# Reading an Interface: A Minibinder Against a Peroxiredoxin

One cysteine gives this site its character: the residue that peroxiredoxins use to attack peroxides. Our target is a glutathione-dependent peroxiredoxin from Gammaproteobacteria, and the binder is a 64-residue minibinder built largely from three helices.

Target sequence: MTININDQFPSVTVTVIANGEIGTKESVDLLKDKKFLLVGVPGAFTPTCHGSHLPGYVENLSKFNKKDLNVIFISVNDPFVIQAWADASNANDIIMIADGNCNLTNELGLKMDGSAFGLGDRCKRFAMLIEDGKVTSIDIEEPGALEVSSAQYQLAKI

Starting binder sequence: MLSEEAREKMWAILKKLVERYRKNGIKLSLKELKEKMMELLSKHGYPPEDIEEAVIEFFLFKLV

Modelled complex:
Amino acid sequence: MTININDQFPSVTVTVIANGEIGTKESVDLLKDKKFLLVGVPGAFTPTCHGSHLPGYVENLSKFNKKDLNVIFISVNDPFVIQAWADASNANDIIMIADGNCNLTNELGLKMDGSAFGLGDRCKRFAMLIEDGKVTSIDIEEPGALEVSSAQYQLAKI
Amino acid sequence: MLSEEAREKMWAILKKLVERYRKNGIKLSLKELKEKMMELLSKHGYPPEDIEEAVIEFFLFKLV
Repeated sequence: MTININDQFPSVTVTVIANGEIGTKESVDLLKDKKFLLVGVPGAFTPTCHGSHLPGYVENLSKFNKKDLNVIFISVNDPFVIQAWADASNANDIIMIADGNCNLTNELGLKMDGSAFGLGDRCKRFAMLIEDGKVTSIDIEEPGALEVSSAQYQLAKI
Repeated sequence: MLSEEAREKMWAILKKLVERYRKNGIKLSLKELKEKMMELLSKHGYPPEDIEEAVIEFFLFKLV
């Protein structure tokens, strides 16, 4: 069941890549006191994620920051893949969650079953607004779409 | 290995299918979507091993 608008974000330990370093944090501590835009993707380095989705946020990061909206990416990948992806994308200024066991993705109800295509369990493409730990907006893409979760769309919305 | 020409033809068919499903609000699991893609290409006369390669590659390069 997908998380709803006005729900509290799940309280879980997350693996975080920030400024090129791998660490852990409690989601409640990561997401308190501020506004966050959580952007979910099917996988680091997949063509749309790597070629368009993340670059759009990198190019526009200062605009999000000016509006006090902190961008976080999440993908069902191990932290070493996420670290390499952030480096390759010049995205070390964007916080990323490596949800390698799919636990947070499952808690959110946003799992994509990519088993038929050799991906295993992955994360749907989405954008979720979180204000002081509460979900206030969620936009989920249909397969192959990059519209409602894009940097441009989310900027126009805020 | 599929020739580039055969891949392009099969992918054009698959793009139209995905666009039609999106336009009409049809929502499928990825497993069901794969099955429909394979069924459609089979009706166009492509051999099964070529079909599966084209469908998997289409998803990986065009849908994620």

The cysteine is C49 of the target. Around it lie P42, T46, P47 and T48, with M112, L119 and R125 close by. F117 offers an aromatic surface, and E142, P143 and G144 form a more polar edge. The starting binder meets this surface with R22 on helix 1, L30 and K34 on helix 2, and F59, L60, L63 and V64 at its C-terminal end.

Every structure and every verdict on binding here is computed; nothing has been measured. Each round makes its substitutions in the best design so far, and a change is carried forward only if the prediction improves.

## 1. F59K and L60W

Could I trouble you to assess whether F59K with L60W, both on the binder's helix 3, makes a better or a worse binder?

A far worse one, by prediction, so the starting design stays. F59 packs on the target's F117 and L119, and L60 also packs on L119. With K59 and W60, the model finds no placement it can trust, so the new contacts can't be read. A likely factor is lysine's charge, which suits this greasy patch poorly, though the pair was tested together.

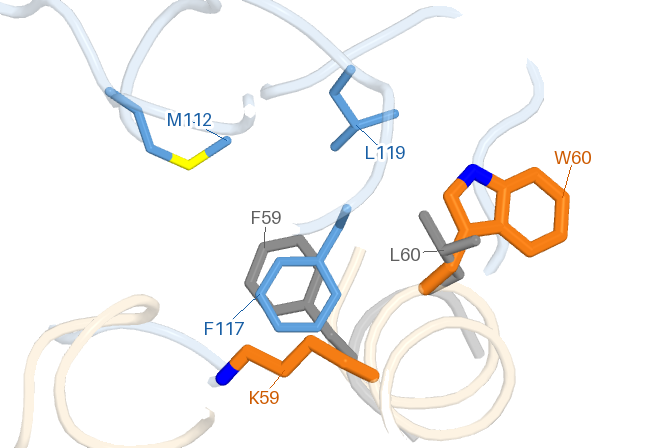
Close-up of F59K and L60W, with old side chains in gray, new ones in orange, and target residues M112, F117 and L119 in blue. Here and below, any dashes link polar atoms that lie close in one sampled model; a bond that most other predictions lack is treated as absent in the text.

## 2. R22N and K31E

True or false: R22N on helix 1, together with K31E on helix 2, makes the binder a weaker binder of the target?

False; it is predicted to bind better, and it becomes the best design so far. R22 hydrogen-bonds to the backbone of the target's P143 and packs on A145. N22 keeps that hydrogen bond and packs on E142 instead. Residue 31 lies at the margin, just brushing A116 before and after, while L30 loses its packing on P143. These contacts don't clearly explain the gain.

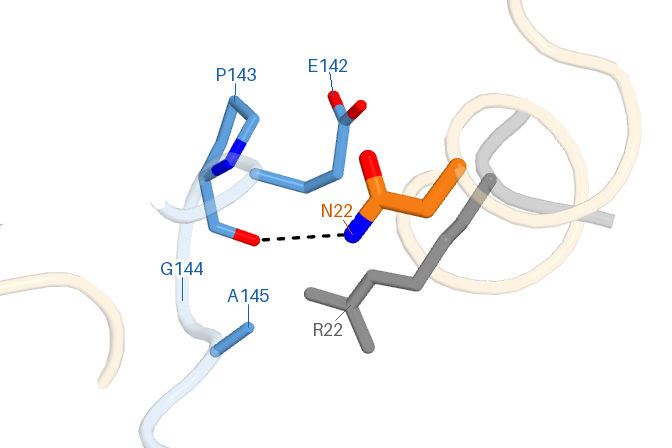
Close-up of R22N with target residues E142, P143, G144 and A145.

## 3. V18F, N22E and K34H

Do V18F and N22E on helix 1, plus K34H on helix 2, cost us anything in binding to the target?

Yes, a large predicted loss, and the best design so far is unchanged. N22 packs on E142 and hydrogen-bonds to the backbone of P143; K34 packs on A116 and F117 and hydrogen-bonds to A116's backbone. V18 only grazes P143. None of the three replacements has a reliable modelled position. One plausible contributor is E22, which would bring a negative charge towards the target's own E142.

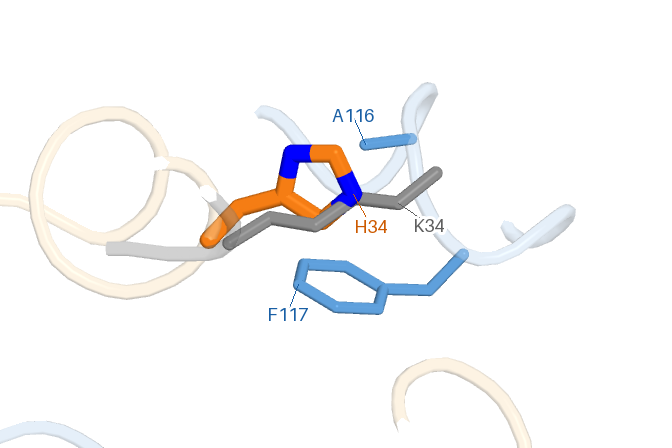
Close-up of K34H with target residues A116 and F117.

## 4. L30S and L63M

In the computational model, do L30S on helix 2 and L63M on helix 3 tighten or loosen the complex?

They tighten it by a large margin, and both are carried forward. L30 packs on M112 and F117. S30 hydrogen-bonds to D113 through both its backbone and its side chain, and its side chain also reaches the backbone of S115 and A116. It packs on D113, G114, A116 and F117. M63 adds P143 to the G144 contact that L63 had. Elsewhere, V55 gains F117 and V64 gains M112, while K34 loses its hydrogen bond to A116. Serine's small polar side chain probably helps, since leucine's cannot hydrogen-bond, but the two substitutions aren't separated.

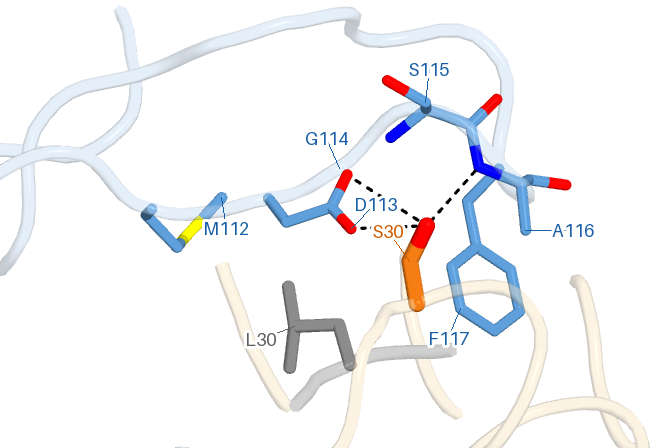
Close-up of L30S with target residues M112, D113, G114, S115, A116 and F117.

## 5. N22S, S29N and K34S

If we swap in N22S, S29N in the loop before helix 2, and K34S, does the binder hold onto the target any differently?

Yes, it is predicted to lose hold badly, so the round 4 design stays. S22 still packs on E142 and now hydrogen-bonds to it, but gives up N22's bond to the backbone of P143. S34 keeps F117 and drops A116, perhaps because serine is much shorter than lysine. Residue 29 stays at the fringe near D113, and V64 loses its backbone pairing with T48.

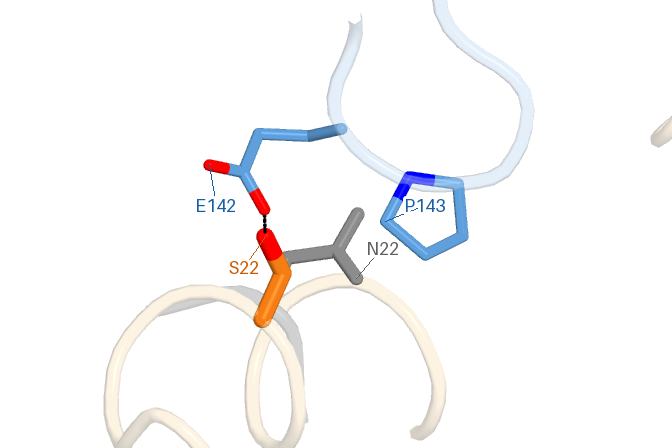
Close-up of N22S with target residues E142 and P143.

## 6. M63R and V64I

Could I trouble you to assess whether M63R and V64I, side by side at the binder's C-terminus, make a better or a worse binder?

A worse one, the model expects, and neither is kept. M63 packs on P143 and G144; R63 keeps P143 and swaps the other contact for a backbone-to-backbone bond with G144. V64 packs on P42, T46, M112 and L119, while its backbone bonds to T46, T48 and R125. I64 keeps all the packing but only the R125 bond. K34 regains its bond to A116's backbone and F59 touches G114, but N22 loses both E142 and P143. The lost hydrogen bonds may outweigh the gains.

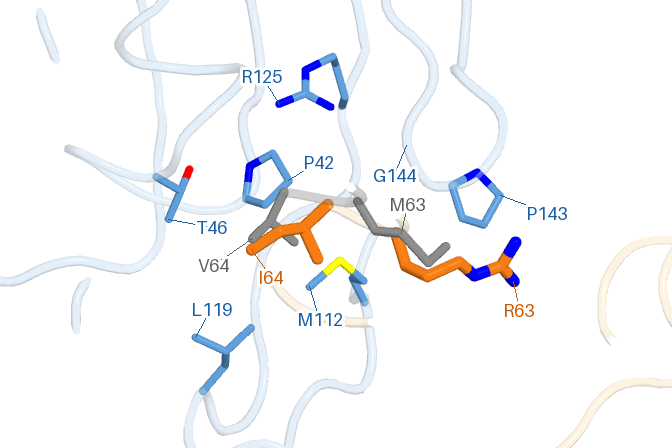
Close-up of M63R and V64I with target residues P42, T46, M112, L119, R125, P143 and G144.

## 7. N22R and V64L

True or false: N22R with V64L makes the binder a weaker binder of the target?

True; binding is predicted to weaken, and the best design so far stands. R22 still packs on E142 but loses the hydrogen bond to P143's backbone. L64 keeps V64's packing and its bond to R125, yet loses those to T46 and T48. F59 gains G114, while M63 trades its packing on P143 and G144 for a backbone bond with G144. Leucine is as greasy as valine but larger, so size may matter here.

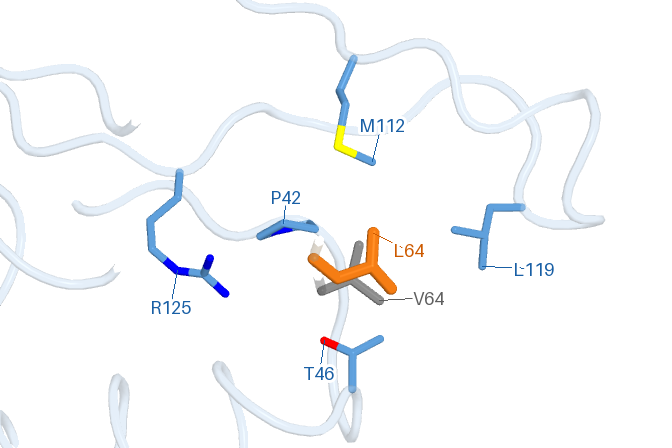
Close-up of V64L with target residues P42, T46, M112, L119 and R125.

## 8. V55W and V64N

Does V55W on helix 3, paired with V64N in the C-terminal loop, cost us anything in binding to the target?

Yes, the predicted loss is large, and both are dropped. V55 packs on F117, and V64 sits among P42, T46, M112 and L119. The model gives no dependable position for W55 or N64. Asparagine's polar side chain is probably a poor match for V64's largely greasy surroundings, but tryptophan's bulk arrives at the same time.

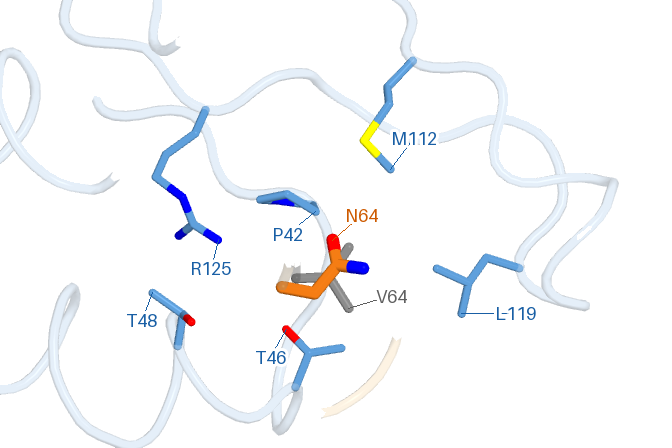
Close-up of V64N with target residues P42, T46, T48, M112, L119 and R125.

## 9. N22T and I56P

In the computational model, do N22T on helix 1 and I56P on helix 3 tighten or loosen the complex?

They loosen it, and the round 4 design remains the best so far. T22 packs on E142 but loses the bond to P143's backbone. P56, like I56, only skims F117. M63 no longer packs on P143 or G144, and V64 loses its backbone bond to T46, though F59 picks up G114. Proline generally fits poorly inside a helix, which may be part of the trouble.

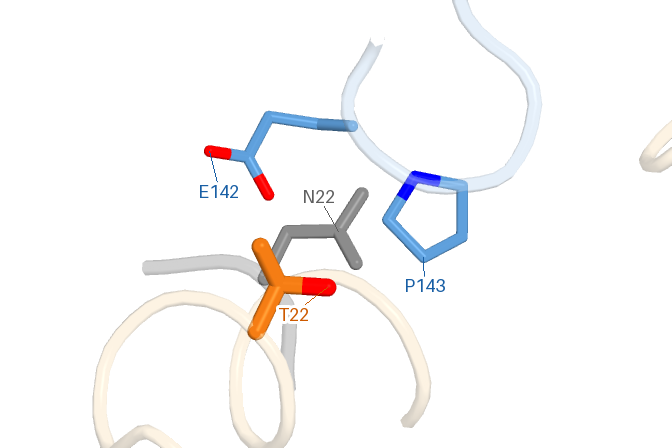
Close-up of N22T with target residues E142 and P143.

## 10. M1S, V55A and F61M

If we swap in M1S at the start of the chain, with V55A and F61M on helix 3, does the binder hold onto the target any differently?

Yes, it is predicted to hold on better, and all three are carried forward. Residue 1 has no steady contact with the target either way. A55 hardly reaches F117, where V55 packed, and M61 keeps F61's packing on P47. Nothing in these contacts accounts for the improvement, and the three changes can't be ranked against each other.

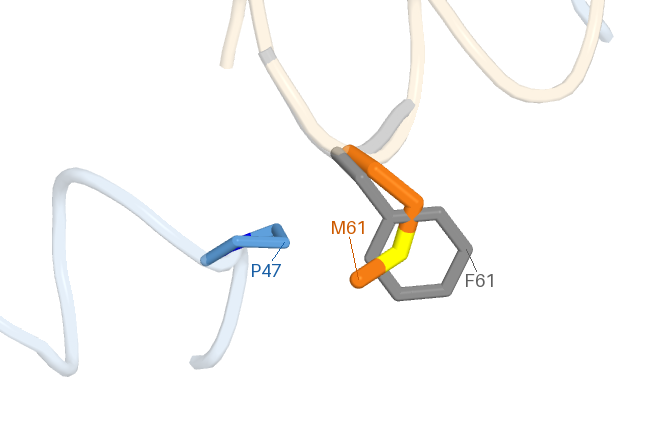
Close-up of F61M with target residue P47.

## 11. L60N and V64I

Could I trouble you to assess whether L60N and V64I make a better or a worse binder?

A far worse one, by prediction, so the round 10 design stays. L60 packs on L119. V64 keeps its earlier packing and bonds, and its backbone now pairs with C49 as well as T48. Neither replacement can be placed with confidence. Polar N60 facing greasy L119 is a likely weakness.

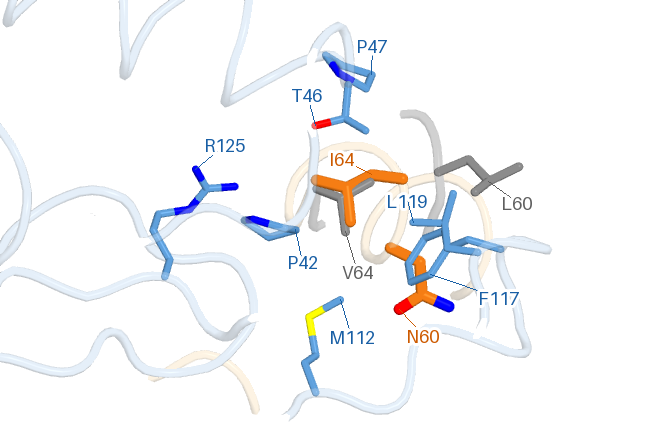
Close-up of L60N and V64I with target residues P42, T46, P47, M112, F117, L119 and R125.

## 12. F59Y and V64G

True or false: F59Y with V64G makes the binder a weaker binder of the target?

True; the model predicts weaker binding, and neither is adopted. Y59 still packs on F117 and L119. G64 keeps only the backbone bond to R125, losing its packing and its bonds to T46, T48 and C49. Glycine has no side chain to fill the space, which probably contributes.

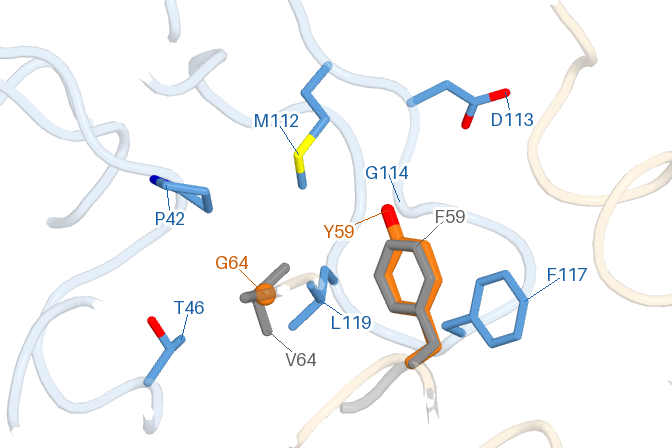
Close-up of F59Y and V64G with target residues P42, T46, M112, D113, G114, F117 and L119.

## 13. F59L and V64I

Does F59L, again alongside V64I, cost us anything in binding to the target?

Yes, much of the predicted binding goes, and the best design so far is untouched. L59 keeps F117 but loses L119. I64 preserves everything V64 does except the pairing with C49. L60 gains F117, while K34 loses both A116 and F117. Leucine lacks phenylalanine's aromatic ring, which may leave this patch less well covered.

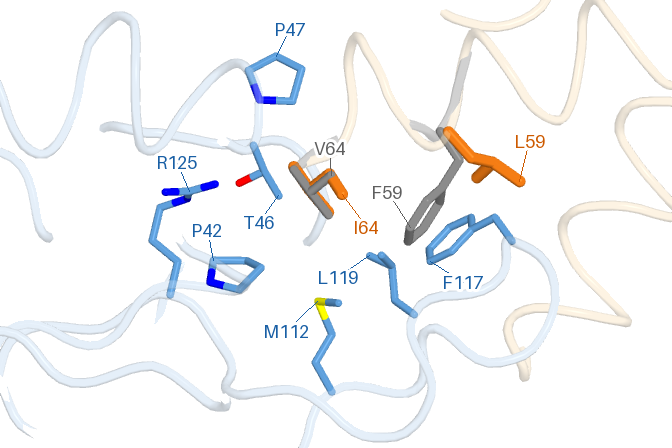
Close-up of F59L and V64I with target residues P42, T46, P47, M112, F117, L119 and R125.

## 14. E19K and N22R

In the computational model, do E19K and N22R, both on helix 1, tighten or loosen the complex?

They loosen it, and the round 10 design is retained. Residue 19 makes no steady contact before or after. R22 actually gains contacts: it packs on E142, G144 and A145 and hydrogen-bonds to the backbone of P143 and G144. The contacts therefore don't explain the decline, a reminder that a longer contact list isn't always a better one.

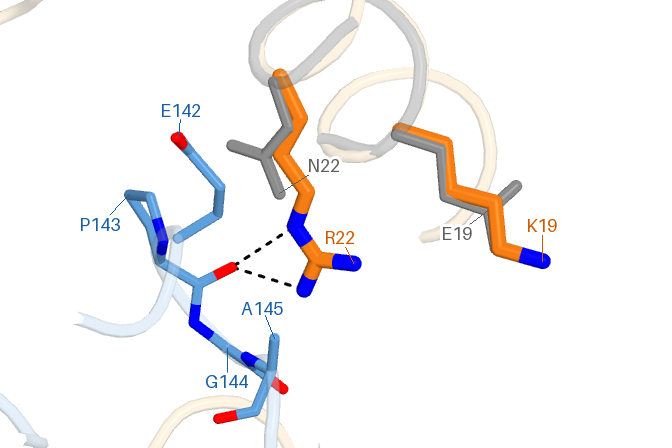
Close-up of E19K and N22R with target residues E142, P143, G144 and A145.

## 15. N22E, K34L and V64L

If we swap in N22E, K34L and V64L, does the binder hold onto the target any differently?

Yes, it is predicted to lose hold severely, and none is kept. The best design so far has N22 at E142 and P143, K34 on A116 and F117, and V64 in its pocket. All three new side chains lack a believable modelled position. E22 and the target's E142 carry like charges, a probable handicap, though not one this trio isolates.

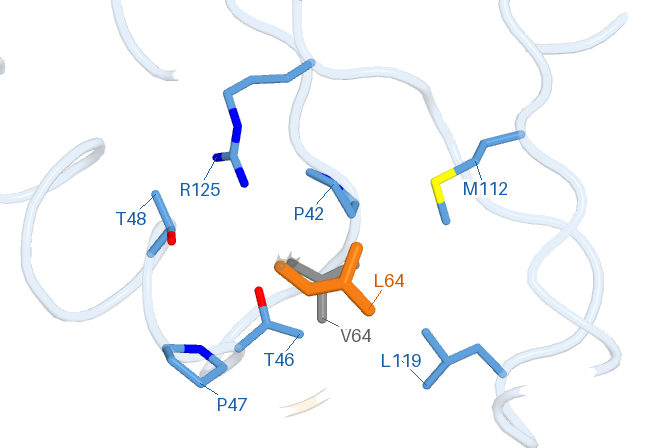
Close-up of V64L with target residues P42, T46, P47, T48, M112, L119 and R125.

## 16. N22D and F59Y

Could I trouble you to assess whether N22D and F59Y make a better or a worse binder?

A far worse one, the model predicts, so both are set aside. D22 sits close to E142 and loses N22's hydrogen bond to P143's backbone. Y59 keeps F117 but drops L119. Repulsion between D22 and E142 is a likely contributor.

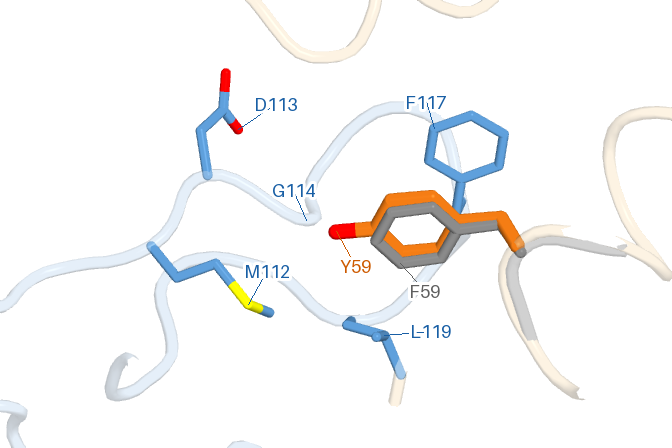
Close-up of F59Y with target residues M112, D113, G114, F117 and L119.

## The best design overall

The overall best is the round 10 design, predicted to bind far better than the start. It carries M1S, R22N, L30S, K31E, V55A, F61M and L63M.

Final binder sequence: SLSEEAREKMWAILKKLVERYNKNGIKLSSEELKEKMMELLSKHGYPPEDIEEAAIEFFLMKMV

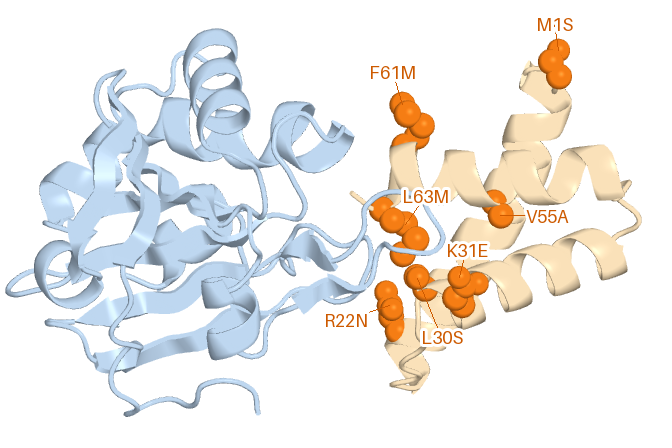
The whole final complex, with the target in pale blue, the binder in pale orange, and side chains that differ from the start as orange spheres.

## What this target wants from a binder

The predictions favor a small polar residue facing D113 to A116: S30 bonds there richly, though it arrived with L63M. Beside E142 and P143 they favor neutral N22. Acids at that position fail every time, always in company, and arginine, serine and threonine also appear only in losing combinations.

For F117 and L119, keep F59 and L60 greasy. Lysine, leucine and tyrosine at 59, and tryptophan and asparagine at 60, all belong to losing rounds. Keep K34 over A116 and F117; histidine, serine and leucine do no better there, again in combination.

At P42, T46, M112 and L119, the predictions favor V64, whose backbone also bonds to the target. Isoleucine, leucine, asparagine and glycine all come with losses, so neither more bulk nor less looks promising. M61 on P47 and M63 on P143 and G144 suit the final design, but their separate contributions remain unknown. Avoid negative charge near E142, polar side chains against L119, and, more tentatively, proline within helix 3.